Client: The target is an SsgA family sporulation and cell division regulator from Streptomyces: MNTEARRPVRATFAMRLRLPQSSTYVLVTAFLHYSQQDPYAVRVTFLQSTEDDPVVWYIGRDLLRDGLIRPTGEGDVRISPDPGLPAILIRLKVDNDSATLTAQRRPVENFLQRTAETVPYGCESNTPGFVAQREAALTRLLAGN

The starting design is a 72-residue minibinder: MSLSREEKRRVVRALLRQLERLAKGEPVRPSYFSAREGTPGAYVSIHAYIVKELAKENPELAKEYIEYLFEE

Computed backbone of the complex, before any changes:
Amino acid sequence: MNTEARRPVRATFAMRLRLPQSSTYVLVTAFLHYSQQDPYAVRVTFLQSTEDDPVVWYIGRDLLRDGLIRPTGEGDVRISPDPGLPAILIRLKVDNDSATLTAQRRPVENFLQRTAETVPYGCESNTPGFVAQREAALTRLLAGN
Amino acid sequence: MSLSREEKRRVVRALLRQLERLAKGEPVRPSYFSAREGTPGAYVSIHAYIVKELAKENPELAKEYIEYLFEE
């Protein structure tokens, strides 16, 4: 078994954040994490400054991929390509507010390619991580009666 | 971080609606319901894949999973 194929995929890069009612952008560091333990989602940790608590979001891997091509999203995260720049727009809904992040396209594409080398699209349900989650769910249900 | 009783109810309703869509043969893409950690949306996304897999074998098993998700 190839130990490299089981290693998490990580990336770190800057994004520009615009809050509602603001004409300015602030820089945020985004830490992306992907592993076969949660093969459908990318865990994204946003940190604006070392004094702030990190903010964690789960963004579907398929959502991020499809958002590179066309406006995509059915929940609190919507992703679309920027019409004029080699970038994507990530819209996050928080309660009654929203925030928009701009990320460069190429780093996101590179991250996704690395995840696909670890777990090909369409093969997520066959990963040991997802199989374990399914078995745990069945065990919990049977134990609960 | 845990969900309130009302937030748990919202998760259960959302998952039951997804199960209804699956029963009608409608496409369900749980990855498109991405959300912030600790919110109802994150719970919906995480559990929707399990529900989809259980429904392939036995839709009633998927329904039981949803109904007992927050019991105990």

How does it sit?

Consultant: All structures and binding outcomes here are computed predictions, not laboratory measurements. The binder's strand pairs with a target strand, with backbone hydrogen bonds from binder A35 and E37 to target Y58 and V56. Nearby, binder Y32 rests against target D62, L63, D66 and T72. The binder's second and third helices cover a target helix running through F130, Q133, A137, L138 and L141.

Client: Taking that as the baseline, what do the binder swaps I50V and L61I do?

Consultant: Predicted affinity holds about level, so the baseline stays. The smaller V50 keeps target Q133 but loses F130, and I61 only grazes target L138 and L141. New salt bridges, from binder R21 and E57 to target E74 and R134, may offset the thinner packing.

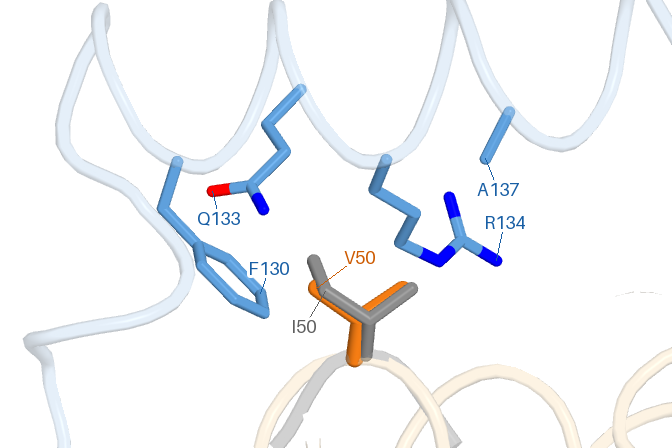
I50V beside target F130, Q133, R134 and A137, with the old side chain gray, the new one orange and target residues blue. Only one of the repeated predictions is pictured each time, with dashes for its possible hydrogen bonds; the text goes by what most predictions agree on, which may be fewer bonds.

Client: What about L54P with E72Q?

Consultant: Predicted affinity falls sharply, and the mutant has no reliable placement. Binder L54 lay against target L138, while E72 had no steady partner. Proline probably disrupts the second helix, though the swaps are not separated.

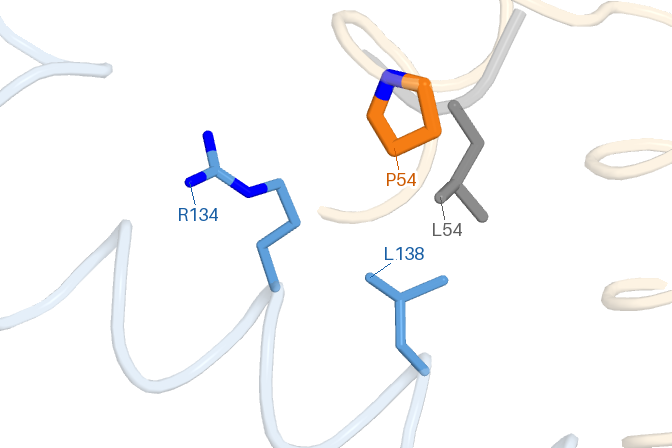
L54P laid onto the baseline's pose, near target R134 and L138.

Client: And E53K with E72R?

Consultant: There is a steep fall in predicted affinity. Binder E53 leaned on target F130, and the mutant's position is now uncertain. Two charge reversals could be unwelcome near a target helix bearing R134 and R140, but the contacts do not establish that.

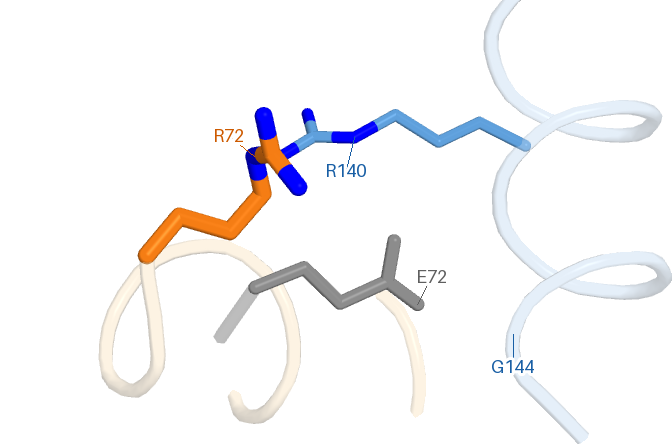
E72R laid onto the baseline's pose, near target R140 and G144.

Client: How do F33Y and R36P fare in the strand?

Consultant: Predicted affinity falls, with no dependable docking. Binder F33 had no steady contact, whereas R36 lay across target V55 and W57. Proline lacks a backbone NH and suits strands poorly, making it the likelier cause.

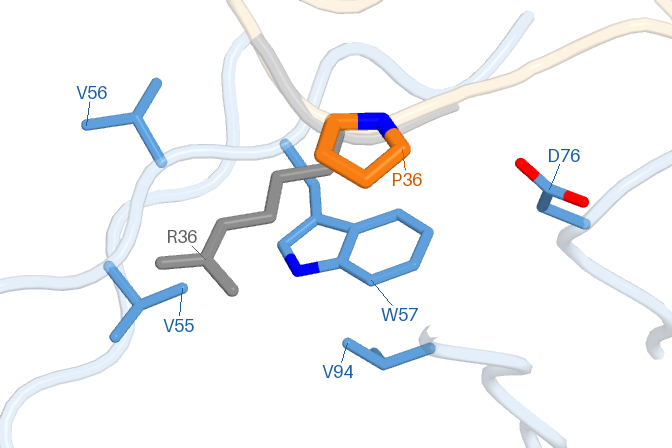
R36P with target V55, V56, W57, D76 and V94.

Client: What does Y32K do alone?

Consultant: It sends predicted affinity far down. The binder's tyrosine packed against the target and hydrogen-bonded to its D66; with lysine, no clear binding mode emerges. A flexible positive chain apparently cannot replace that ring, even beside acidic residues.

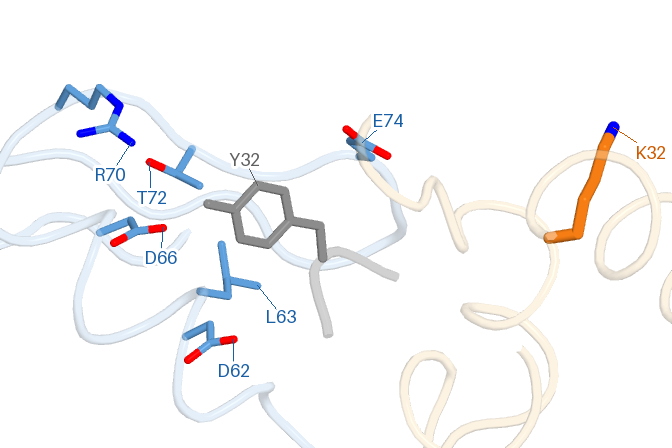
Y32K laid onto the baseline's pose, among target D62, L63, D66 and T72.

Client: Suppose E37D comes with Y49W?

Consultant: Predicted affinity drops heavily, and the placement becomes doubtful. Binder E37 hydrogen-bonded to target Y58, while binder Y49 sat against target Y40 and F130. Aspartate may be too short, tryptophan too bulky, or both.

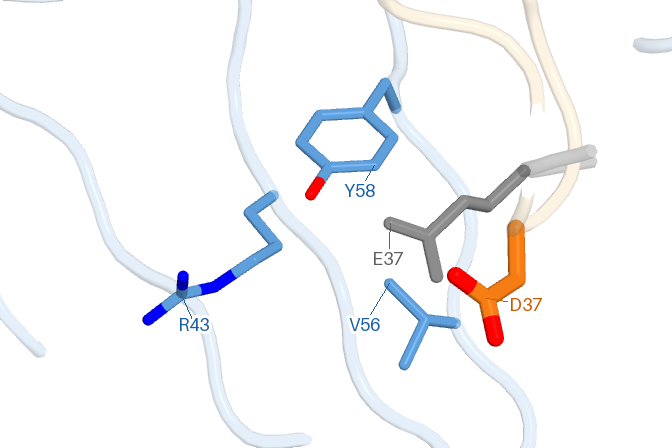
E37D with target R43, V56 and Y58.

Client: What happens with S45M, in the second helix?

Consultant: Predicted affinity rises, and this mutant becomes the baseline. Serine made no steady contact, but methionine reaches target Y58 and I59, plausibly adding hydrophobic packing beside the paired strands. Binder S31 and F33 also gain backbone bonds to target L63 and G60, while binder S34 lets go of target I59 and G60.

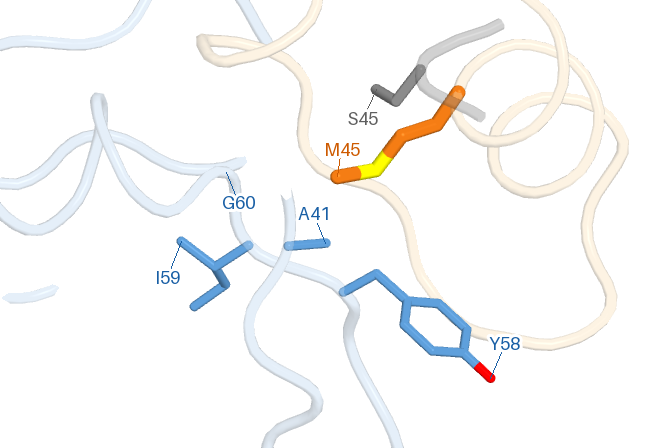
S45M with target A41, Y58, I59 and G60.

Client: And Y32F?

Consultant: Predicted affinity falls a long way. Phenylalanine still touches target D62, D66 and T72, but lacks the hydroxyl that bonded to D66. Together with the lysine mutant, this suggests the site needs both ring and hydroxyl.

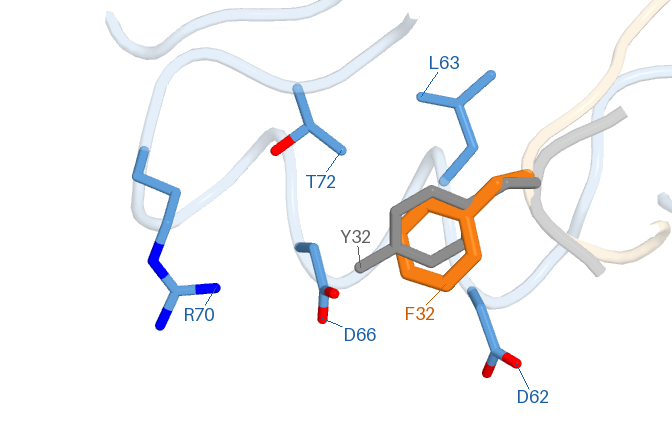
Y32F with target D62, L63, D66, R70 and T72.

Client: How about A42Y, in the second helix?

Consultant: That lowers predicted affinity. Tyrosine presses on target Y58, which alanine only brushed, but binder S31 loses its hydrogen bonds to target D62 and L63. The added bulk may shift the binder at its loop's expense.

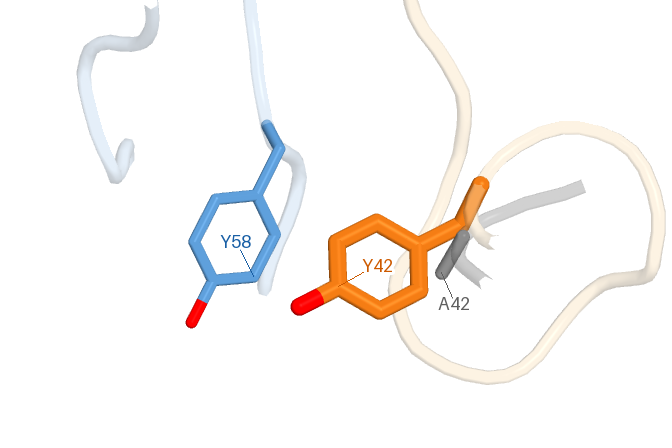
A42Y beside target Y58.

Client: What comes of E37Y?

Consultant: A large fall in predicted affinity, with no trustworthy pose. In this baseline, binder E37 forms a salt bridge with target R43 besides bonding to target V56 and Y58. Tyrosine removes the charge and may not fit the space.

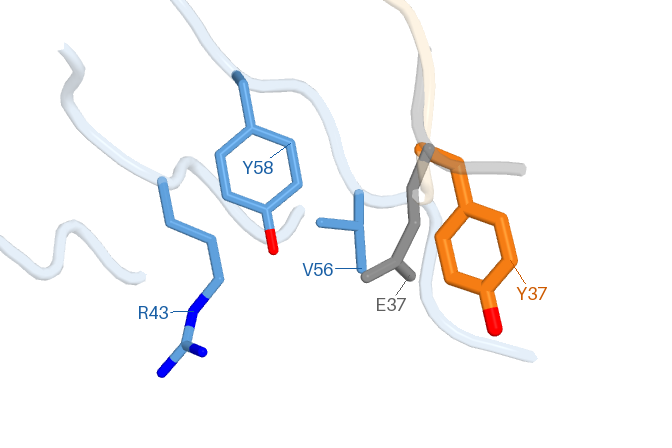
E37Y with target R43, V56 and Y58.

Client: What about Y49H with I50L?

Consultant: Predicted affinity rises greatly, and both swaps join the baseline. Binder H49 retains target Y40 and F130, while binder L50 adds target R134 to F130 and Q133. The backbone of binder I46 also gains a hydrogen bond to target Q133. Leucine suits helices better than isoleucine and histidine is smaller than tyrosine, so the helix may seat better, but neither swap earns the credit alone.

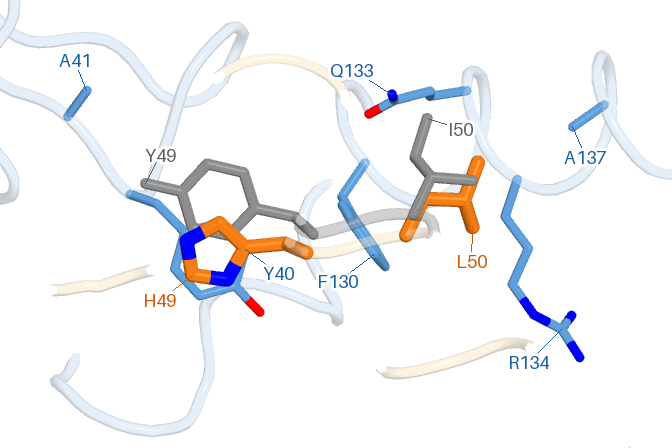
I50L and Y49H with target Y40, F130, Q133 and R134.

Client: And S34V with E64V?

Consultant: Predicted affinity falls steeply. Binder V34 reaches target W57, I59 and L92 as well as V77, and V64 still meets target L141. However, binder S31 loses its backbone bond to target L63, and binder M45 leaves target I59. Valine may wedge the strands apart, though losing the charge at binder position 64 could also matter.

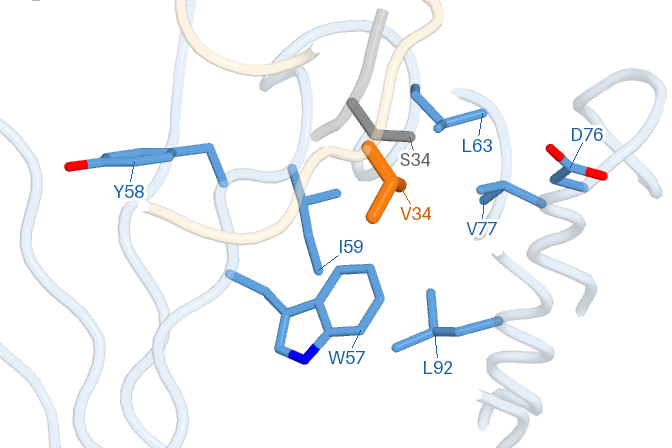
S34V with target W57, I59, V77 and L92.

Client: How does the E37M and L54W mutant do?

Consultant: Its predicted affinity is far lower, and it finds no convincing position. Methionine cannot keep the salt bridge to target R43, and tryptophan puts a large ring where leucine lightly touched target L138. Either could be responsible.

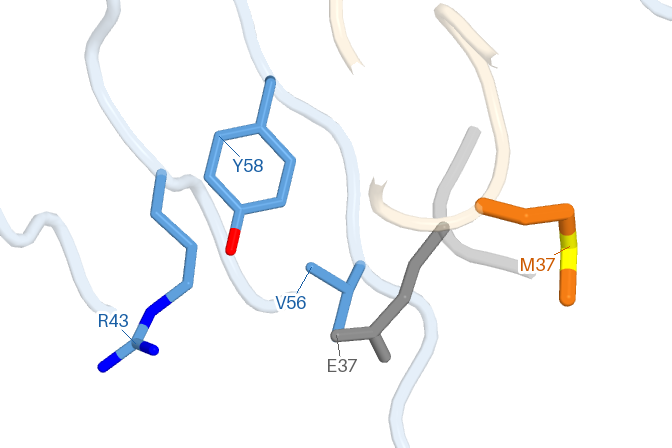
E37M with target R43, V56 and Y58.

Client: What of F33V with A35I?

Consultant: Predicted affinity plunges, leaving the docking unresolved. Binder F33 and A35 made backbone bonds to target G60 and Y58. Branched side chains usually suit strands, so the trouble may be local crowding or the missing ring.

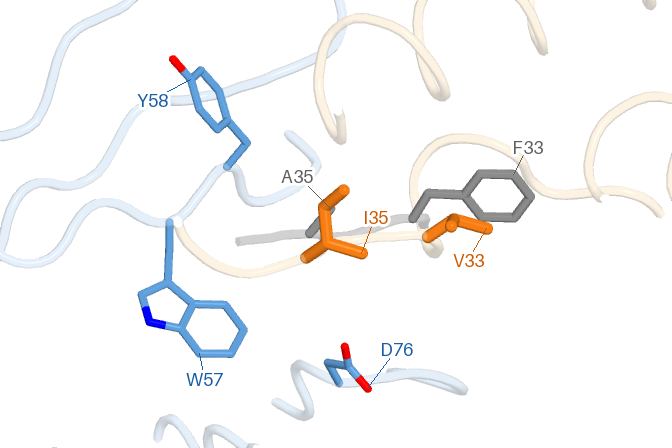
A35I and F33V with target W57, Y58 and D76.

Client: And A35Q with L69R?

Consultant: The fall in predicted affinity is large. Binder Q35 keeps its backbone bond to target Y58 and adds contact with target D76, while R69 loses leucine's faint touch on target R140. Binder S31 and F33 lose hydrogen bonds as S34 gains others, perhaps a less favorable strand pairing.

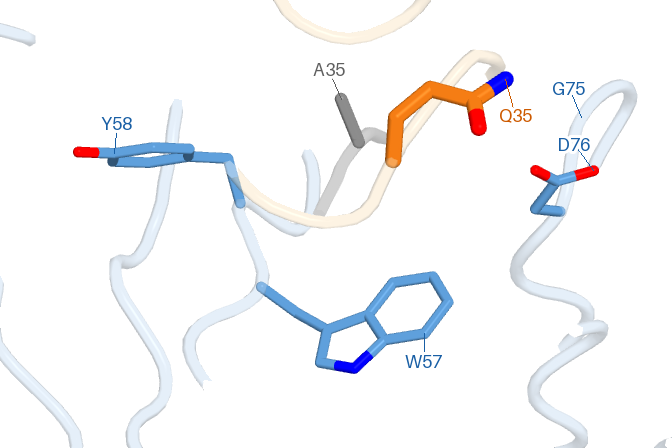
A35Q with target W57, Y58, G75 and D76.

Client: What does L69Y do near the binder's tail?

Consultant: Predicted affinity falls. Tyrosine lies against target R140 more fully than leucine did, so the contacts do not explain this result.

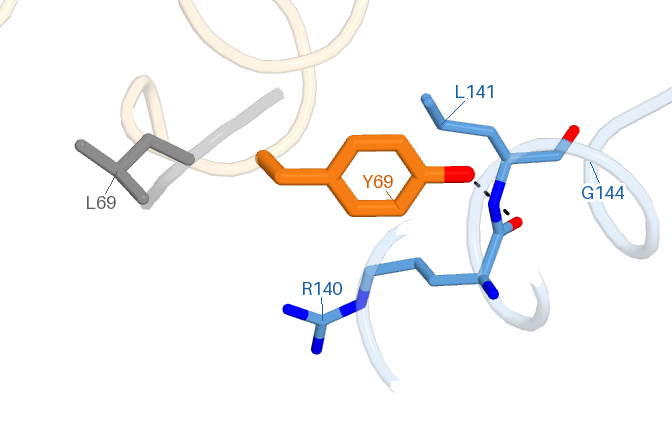
L69Y with target R140, L141 and G144.

Client: How about R29N with S34G?

Consultant: Predicted affinity rises, and the baseline takes both swaps. Binder N29 hydrogen-bonds to target D62, replacing a bond from binder S31, where arginine had no steady partner. Glycine only skims target V77 and its neighbors, while binder Y32 gains a backbone bond to target E74. Removing a side chain may let the strand settle, although the asparagine could matter as much.

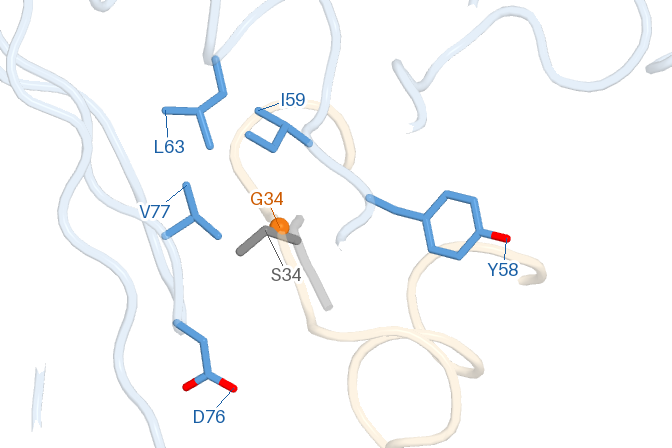
S34G with target Y58, I59, L63, D76 and V77.

Client: And A35G with M45F?

Consultant: Predicted affinity goes down. Binder G35 keeps the backbone bond to target Y58, and F45 trades target I59 for A41 and G60. Despite some new packing elsewhere, binder E37 loses its salt bridge and binder I46 its bond to target Q133. A rigid ring or a looser strand might account for that.

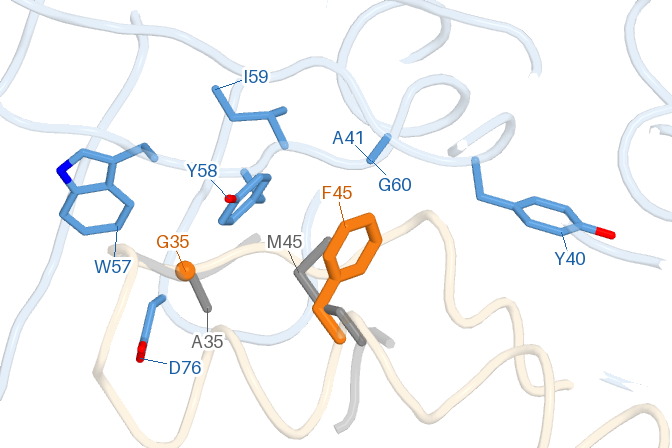
M45F and A35G with target A41, Y58, I59 and G60.

Client: Which design comes out best overall?

Consultant: The one carrying R29N, S34G, S45M, Y49H and I50L. Its predicted affinity is far above the start's, and its interface is confidently modelled.

Its sequence is: MSLSREEKRRVVRALLRQLERLAKGEPVNPSYFGAREGTPGAYVMIHAHLVKELAKENPELAKEYIEYLFEE

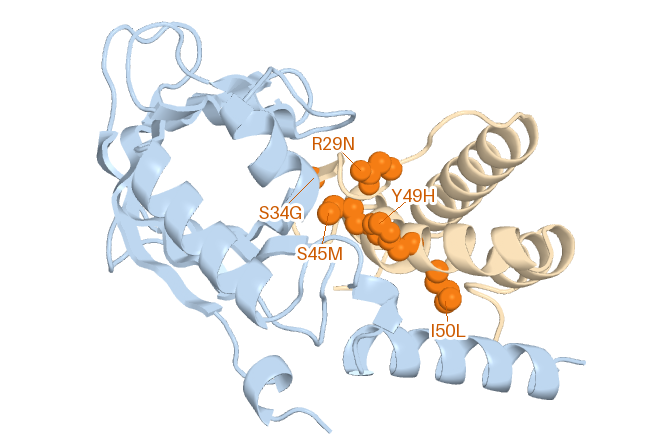
The whole final complex, with the target pale blue, the binder pale orange and side chains that differ from the start as orange spheres.

Client: So what does this target want from a binder?

Consultant: The predictions favor a strand paired along target V56 to G60 and anchored at both ends. At one end, binder position 32 calls for tyrosine, with its hydroxyl on target D66. At the other, binder position 37 calls for glutamate, reaching target R43 and Y58. Between them, small residues fare best, with glycine at 34 and alanine at 35, alongside asparagine at 29 facing target D62, though that evidence comes from paired swaps.

On the binder's second helix, they favor methionine at 45 against target Y58 and I59, and histidine at 49 together with leucine at 50 against target Y40, F130, Q133 and R134. Binder L54, L61 and Y65 supply hydrophobic cover farther along the target helix.

They disfavor replacing either anchor and placing tyrosine at binder position 42 or 69. Mutants with proline in the strand or second helix, or with both binder E53 and E72 turned positive, also fare poorly. Extra packing is no guarantee: several bulkier side chains add contact while hydrogen bonds elsewhere are lost, and predicted affinity falls.